Engineer: The target is a polyketide cyclase / dehydrase and lipid transport protein from Intrasporangiaceae: MLLRRPAPLVDIVDETYVRAAPHVVRAELDTPGVLDGLWPGLHREVVQDRGAKGVRWRVQGDVVGRMEIWLEAGHGGTIVHHFVHGEHGRGAARWSREHRRRWKNGLNHIKDRLEGRTR

The starting design is a 72-residue minibinder: DDDLTEEEKDEFQDELYKLFVKILKNLKKLKDYKFMRYVKQLFYEDMEDSSYLKKVLKEFRKIYKEVEKAMQ

Co-folded model of the target and the binder:
């Protein structure tokens, strides 16, 4: 296994601003099915739940490693950070782009709803 | 090793997160990708441990000062 992978890491660092308080954003993310729908190939174990500040997970599946959401209060709303750091087989760059796309789409939908925009 | 209260851990973690993103932004501008990898390695270890959290926070404060100086 290790000999078969040239070892590109998944290494996502992402930011999105949402004009809502961190606890409001957290409640949207906690809606059942939301994160599971965004991350179908990942199994998440909570390492630390920081409440309105976010969640740290250990992940397995498509990526083996760590994943986080950090909800930073700022600018009258929330800077939503997403970190993924771990190992993936071949195609880590493509997987990362697809993961970022799903995350951005889901988060932008939440953002539009909370900011009173229609899609 | 658990000489921090939960509130103190939370505050130290807040600072660590803020330093992490600031350091990464600056290192990306400097194109120091090897050092970025080092910083990420430190960040993704066990910051739930009080002893490690204090150690890595001290290191990130030092790194941030050095990187800010390099940006001047």
């Amino acid at each position: 296994m290790l000999l078969r992978r040239p070892a590109p890491l998944v290494d996502i660092v992402d930011e999105t601003y949402v004009r809502a308080a961190p606890h409001v954003v957290r409640a949207e993310l906690d809606t059942p099915g939301v994160l599971d729908g965004l991350w179908p190939g990942l199994h998440r174990e909570v390492v630390q739940d920081r409440g309105a500040k976010g969640v740290r997970w250990r992940v397995q599946g498509d990526v083996v490693g760590r994943m986080e959401i950090w909800l930073e209060a700022g600018h009258g709303g929330t800077i939503v950070h997403h970190f993924v750091h771990g190992e993936h087989g071949r195609g880590a760059a493509r997987w990362s782009r697809e993961h970022r796309r799903r995350w951005k789409n889901g988060l932008n939908h939440i953002k539009d709803r909370l900011e009173g925009r229609t899609r | 090793d658990d000489d921090l209260t939960e509130e103190e851990k939370d505050e130290f973690q807040d600072e660590l997160y803020k330093l992490f993103v600031k350091i990464l932004k600056n290192l990306k501008k400097l194109k120091d990708y090897k050092f970025m990898r080092y910083v990420k390695q430190l960040f993704y270890e066990d910051m739930e441990d009080s002893s490690y959290l204090k150690k890595v926070l001290k290191e990130f404060r030092k790194i941030y000062k050095e990187v800010e100086k390099a940006m001047q």

Where does it sit?

Analyst: Across the target's strands. On binder helix 1, D10 and D14 pair with target R50 and K53, while Y17 reaches target E68 and W70. Binder F20 joins F43 and Y44 of helix 2 around target F83. The structures and binding outcomes are all computational predictions, not experimental measurements.

Engineer: With that as the template, meaning our best design so far, what does D10->E/Y17->D do?

Analyst: This mutant is expected to be a weaker binder. E10 keeps the salt bridges to target R50 and K53, but D17 gives up tyrosine's packing against target R50, E68 and F83. Despite new salt bridges, it also puts a negative charge beside E68, formerly a hydrogen-bond partner, which probably hurts.

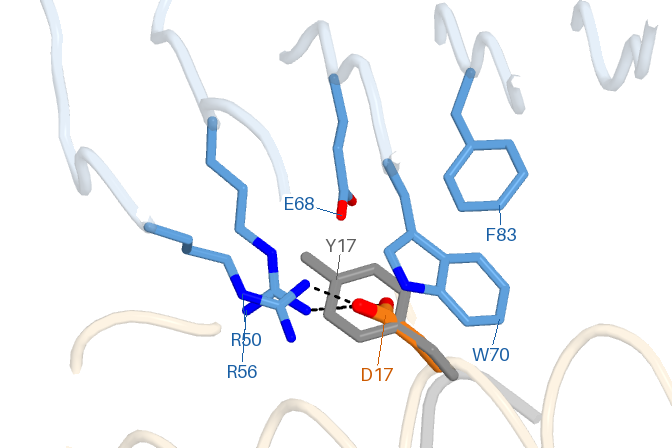
Y17->D, with the old side chain gray, the new one orange, and target R50, R56, E68, W70 and F83 blue. Only one of the repeated predictions is pictured each time, with dashes for its possible hydrogen bonds; the text goes by what most predictions agree on, which may be fewer bonds.

Engineer: What about N26->D/E45->M?

Analyst: Predicted binding is essentially unchanged, so the template stays. Position 26 on helix 1 has no lasting target contact with either side chain, and position 45 on helix 2 only grazes target R56 and R66.

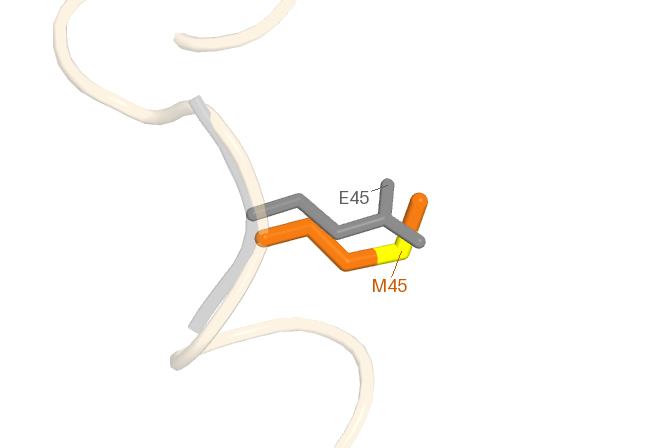
E45->M, with no target residue near enough to show.

Engineer: And F20->A/Y44->Q?

Analyst: A much weaker binder is expected. Both rings rest on target F83 in the template. A20 no longer reaches the target, and Q44 retains only target H85. Uncovering F83 is a plausible cause, though the blame cannot be divided between the replacements.

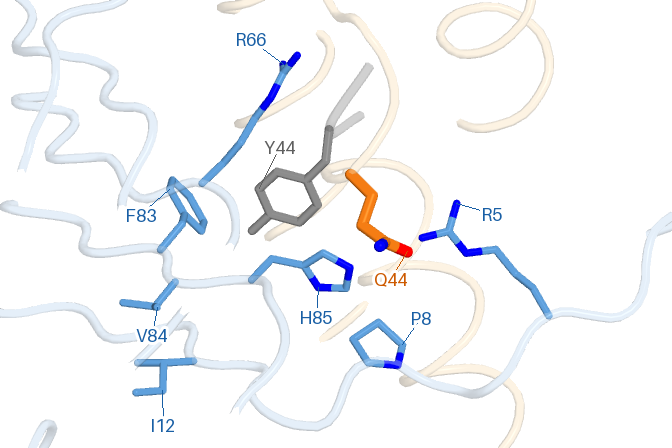
Y44->Q among target residues including R66, F83 and H85.

Engineer: How does D10->Q/V21->I fare?

Analyst: It is expected to bind about as well, and is not kept. Q10 loses the salt bridges to target R50 and K53, while the larger I21 settles against target H81 and F83, which valine only brushes. The effects may cancel, or both may be small.

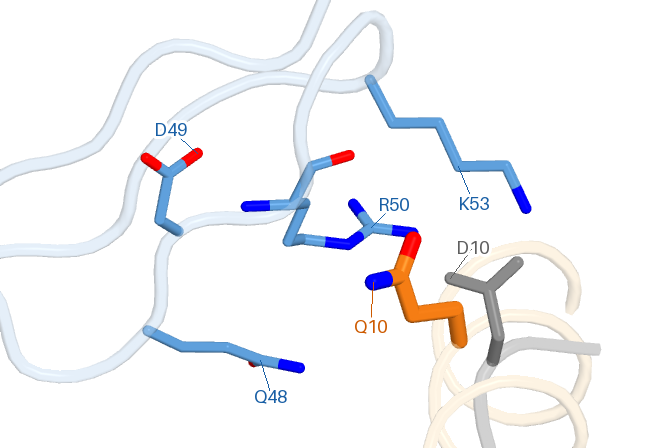
D10->Q near target Q48, D49, R50 and K53.

Engineer: What happens with Y17->K/E48->D?

Analyst: The mutant is expected to be a weaker binder. K17 pairs with target E68, but lies near the like charge of target R56 and loses packing on target R50 and F83. On helix 2, the shorter D48 keeps a salt bridge to target R66 but not R56. Charge pairing seems a poor substitute for the tyrosine ring.

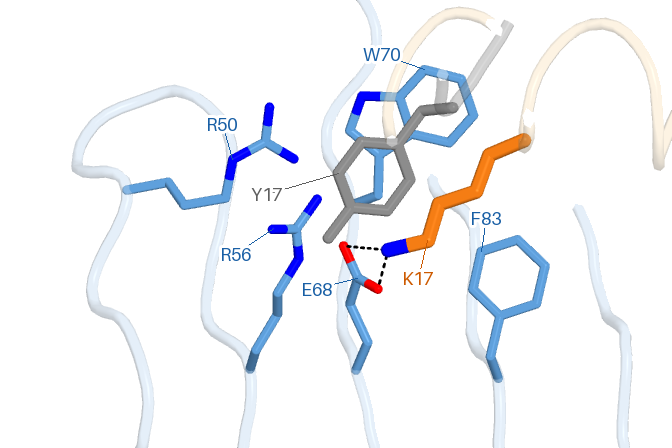
Y17->K beside target R50, R56, E68, W70 and F83.

Engineer: And F12->N/F35->L?

Analyst: This one is expected to be a stronger binder and becomes the template. Neither position, on helices 1 and 2 respectively, holds a target contact before or after, so direct contacts don't explain it. Elsewhere, binder Q13 gains packing on target R50, binder K40 meets target H85, and binder K25 pairs with target E15.

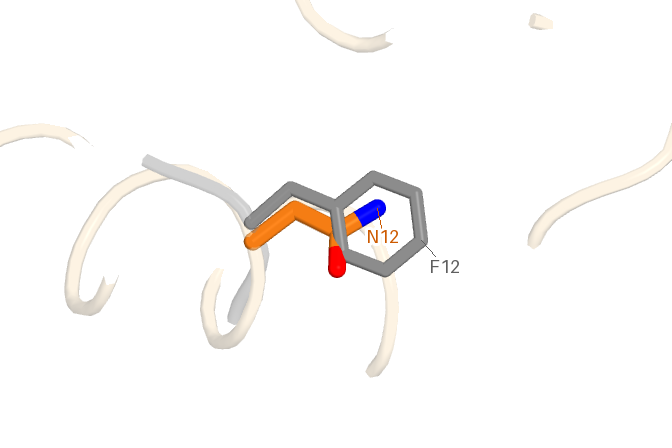
F12->N, with no target residue within drawing distance.

Engineer: What does Q13->Y/D14->T do?

Analyst: It is expected to be a far weaker binder, and cannot be placed reliably on the target. In the template, Q13 hydrogen-bonds to target Q48, and D14 pairs with target R50 and K53. Disrupting this polar patch may be responsible, but the new contacts are unknown.

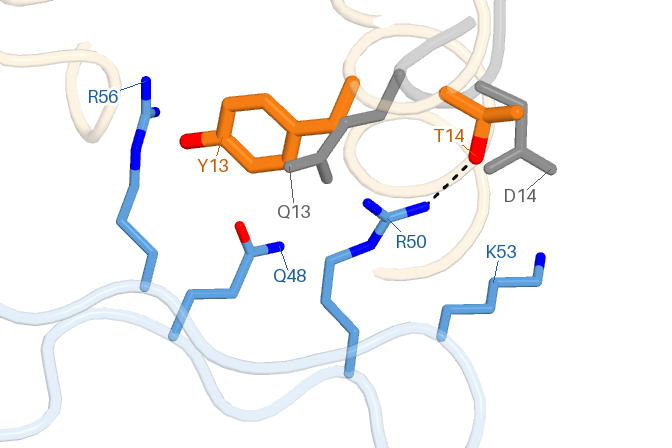
Q13->Y/D14->T with target Q48, R50, K53 and R56.

Engineer: How about D14->R/K25->Q?

Analyst: A comparable binder is expected, and the template stands. The pose shifts, with R14 leaving target R50 and K53 to lie on target W70 and pair with target E72. Q25 loses the salt bridge to target E15. Finding an acidic partner may be what makes the charge reversal tolerable.

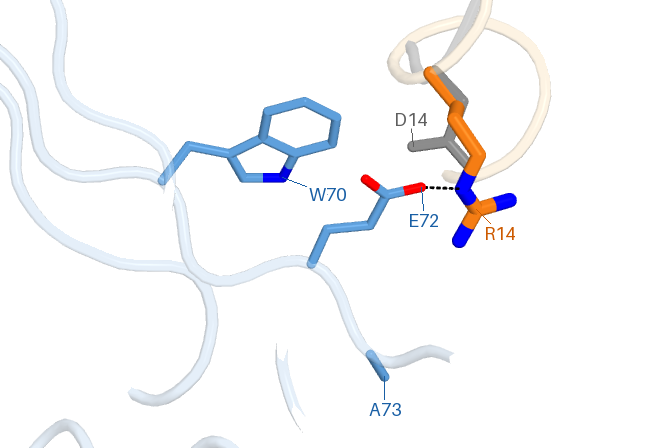
D14->R near target W70, E72 and A73, with the old binder overlaid on the new pose.

Engineer: And Y44->E/E48->M?

Analyst: Expect a much weaker binder, with no dependable placement. The template's Y44 lies against target F83 and H85, whereas its E48 only skims target V47. That makes the lost ring the likelier cause, though this mutant doesn't isolate it.

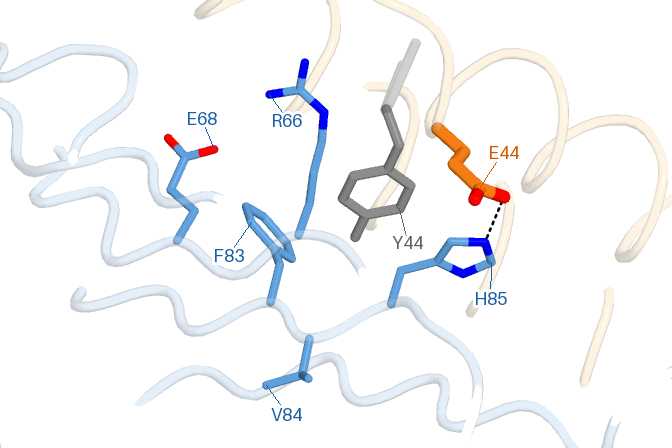
Y44->E with target R66, E68, F83, V84 and H85.

Engineer: What comes of F20->V/K25->I?

Analyst: The expectation is a far weaker binder. V20 loses target F83, and I25 cannot pair with target E15. That salt bridge also disappears in the tolerated mutant carrying K25->Q, so suspicion falls on position 20, where valine, like alanine, seems too short.

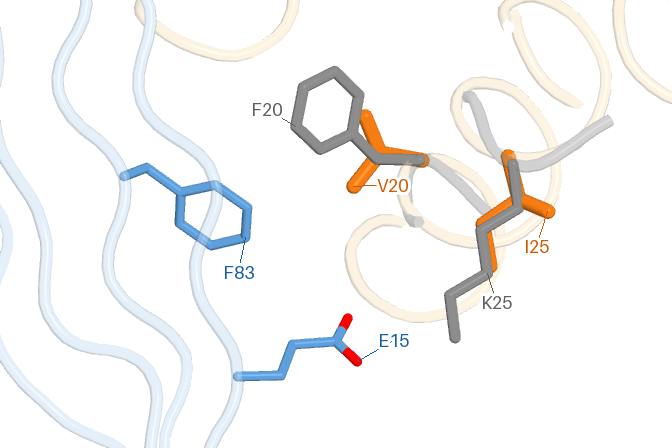
F20->V/K25->I with target E15 and F83.

Engineer: What about Q13->D/E48->L?

Analyst: It is expected to be a much weaker binder, and its pose is too uncertain to read. The template's Q13 hydrogen-bonds to target Q48 and leans on target R50, which a shorter, charged side chain may not manage. Position 48 could contribute too.

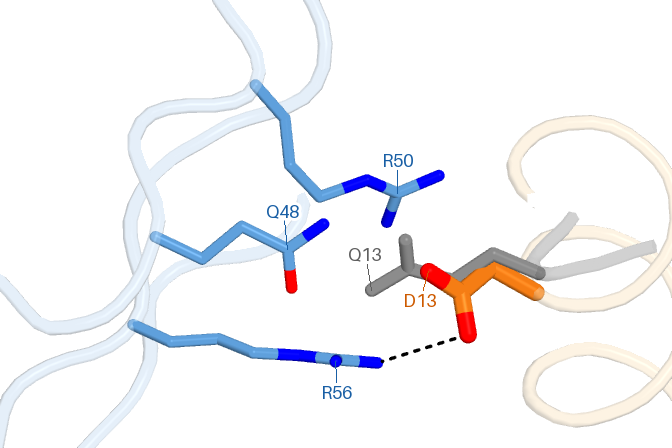
Q13->D with target Q48, R50 and R56.

Engineer: And D10->P/D46->W?

Analyst: A stronger binder is expected, making this the new template. P10 gives up target R50 and K53. On helix 2, however, an aspartate that hardly reaches target R66 becomes a tryptophan lying against target R56, with a backbone hydrogen bond as well. The pose shifts, bringing binder F20 onto target V13 and binder V21 onto target W70. Tryptophan's broad ring suits arginine's flat, charged group, which may outweigh the lost salt bridges.

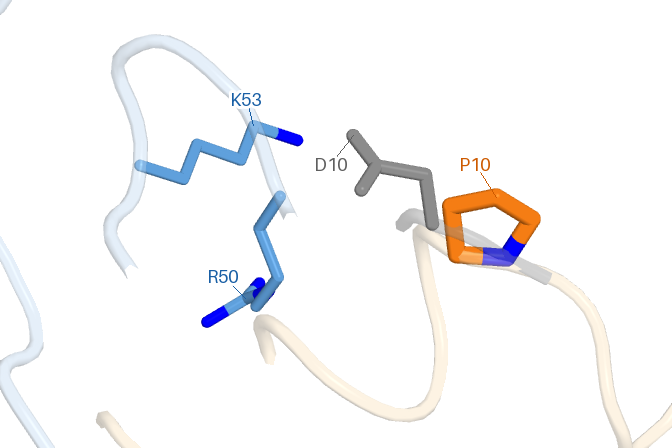
D10->P beside target R50 and K53.

Engineer: How does K18->L/F43->L compare?

Analyst: It is expected to be a far weaker binder. The leucines keep the same partners, target W70 for position 18 and target F83 for position 43, so local contacts explain little. Helix 2 may sit less well, since binder M47 loses F83 and binder W46 loses its backbone hydrogen bond to target R56.

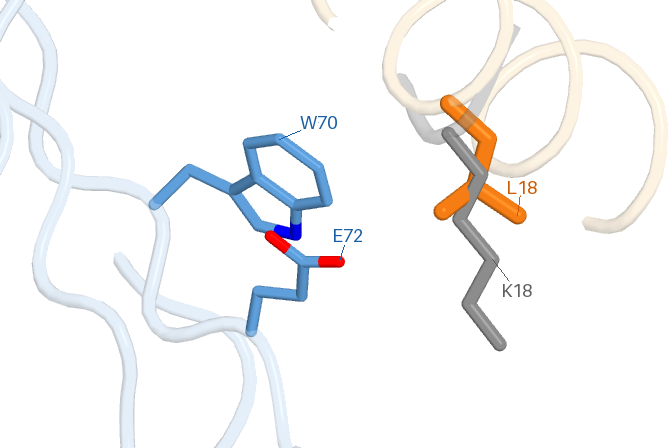
K18->L next to target W70 and E72.

Engineer: What does Y44->W/M47->Y give?

Analyst: A much weaker binder, by prediction. W44 trades target D11 for target R66 and F83. Y47 gains a hydrogen bond to target E68, but loses methionine's packing on target F83 and H85 and its backbone hydrogen bond to R66. Together, the bulkier rings may fit this stretch poorly.

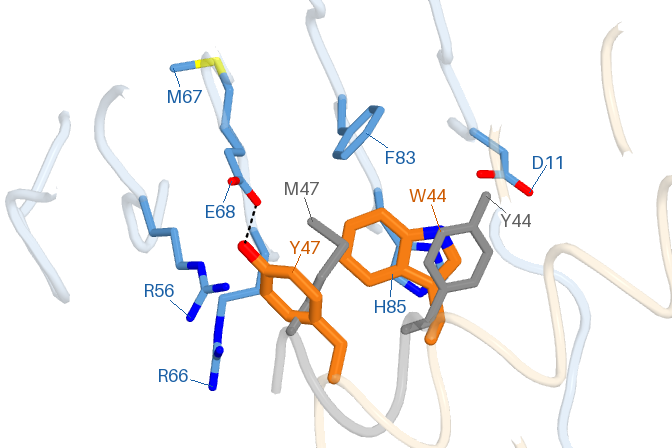
Y44->W/M47->Y among target residues including D11, R66, E68, F83 and H85.

Engineer: And P10->D/E48->W?

Analyst: This mutant is expected to be a stronger binder and takes over as the template. D10 recovers its salt bridges to target R50 and K53. W48 exchanges contact with target H85 and a backbone hydrogen bond for packing on target R5, G65 and R66, while binder Y38 and Q41 reach target L3. Both restored charge pairing and a ring among arginines plausibly help.

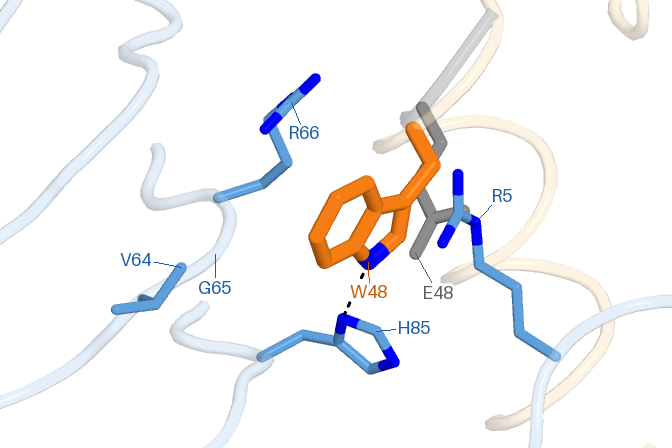
E48->W with target R5, V64, G65, R66 and H85.

Engineer: What about D14->K/Y17->R?

Analyst: A far weaker binder is expected. K14 loses target R50 and K53 and, unlike the earlier arginine there, finds no new partner. R17 pairs with target E68 but sits close to target R50 and R56, and binder D10 loses its salt bridges. Added positive charge probably conflicts with this basic patch.

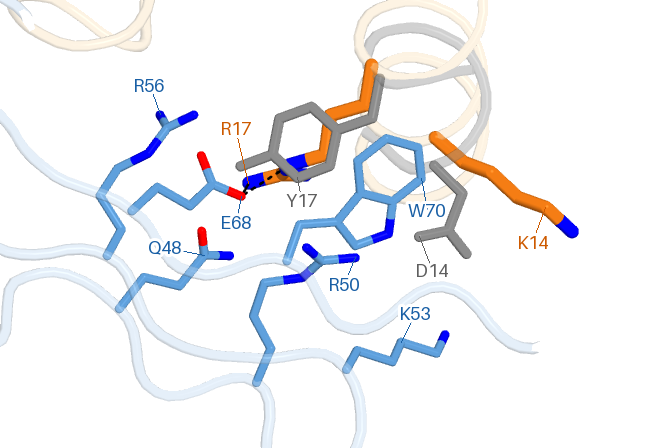
D14->K/Y17->R near target Q48, R50, K53, R56, E68 and W70.

Engineer: How does S50->Y/Y52->W do?

Analyst: It is expected to be a weaker binder. On helix 3, Y50 replaces serine's hydrogen bond to target R56 with packing there and a hydrogen bond to target E68. W52 leaves target R4 for target L2, and binder Q13 loses target Q48. The new contacts apparently don't repay the original hydrogen bonds.

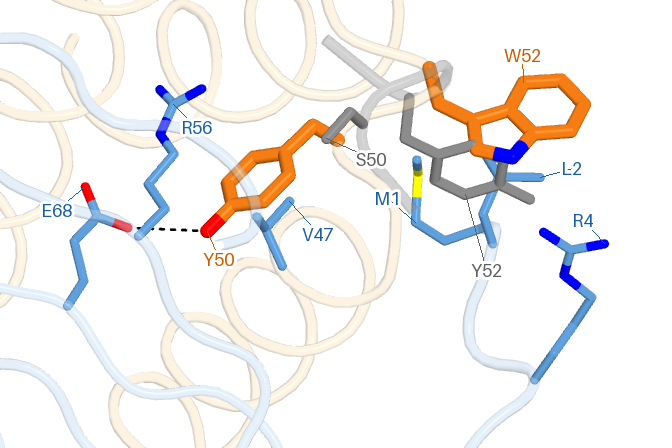
S50->Y/Y52->W with target residues including L2, R4, R56 and E68.

Engineer: And F20->Y/E45->F?

Analyst: Here a weaker binder is expected. Y20 keeps target F83 but loses target V13. In this template, E45 forms a salt bridge with target R4 and hydrogen-bonds to the backbone of target R4 and R5. Phenylalanine lies along that loop but cannot supply those polar bonds. Either loss could matter.

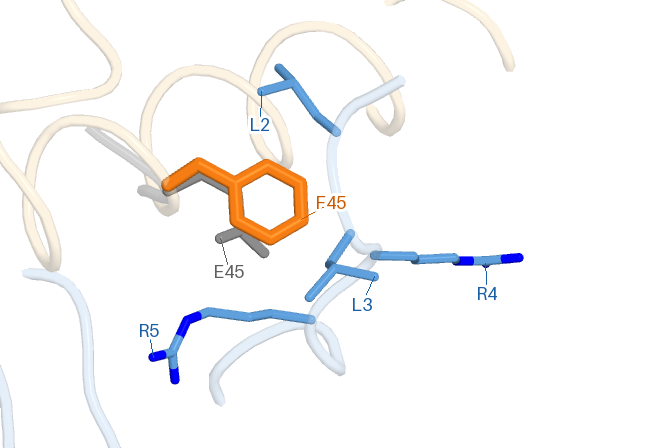
E45->F alongside target L2, L3, R4 and R5.

Engineer: Which design comes out best overall?

Analyst: The one carrying F12->N/F35->L/D46->W/E48->W, with position 10 back to aspartate. It is expected to be a much stronger binder than the start, and its interface is modeled with confidence: DDDLTEEEKDENQDELYKLFVKILKNLKKLKDYKLMRYVKQLFYEWMWDSSYLKKVLKEFRKIYKEVEKAMQ

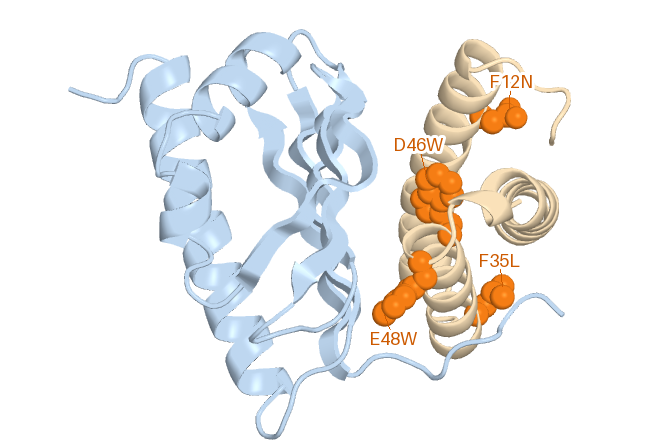
The final complex, with the target pale blue, the binder pale orange, and side chains that differ from the start as orange spheres.

Engineer: So what does this target want from a binder?

Analyst: The replacements come in pairs, so individual preferences are inferences. The predictions favor a hydrophobic center, with binder F20, F43, Y44 and M47 covering target F83 and H85, and binder Y17 offering a ring to target W70 and a hydrogen bond to target E68. Beside it, they favor binder Q13 bonding to target Q48, and acidic D10 and D14 facing target R50 and K53, although either acid can go when other contacts form.

On helix 2, they favor tryptophans at 46 and 48 against target R56, R66 and R5, and glutamate at 45 holding the target's N-terminal loop, supported by hydrogen bonds from S50 and Y52 on helix 3. They disfavor small side chains at 20, charges at 17, replacing Q13 or Y44, extra bulk at 47, and positive charge near the basic patch without an acidic partner.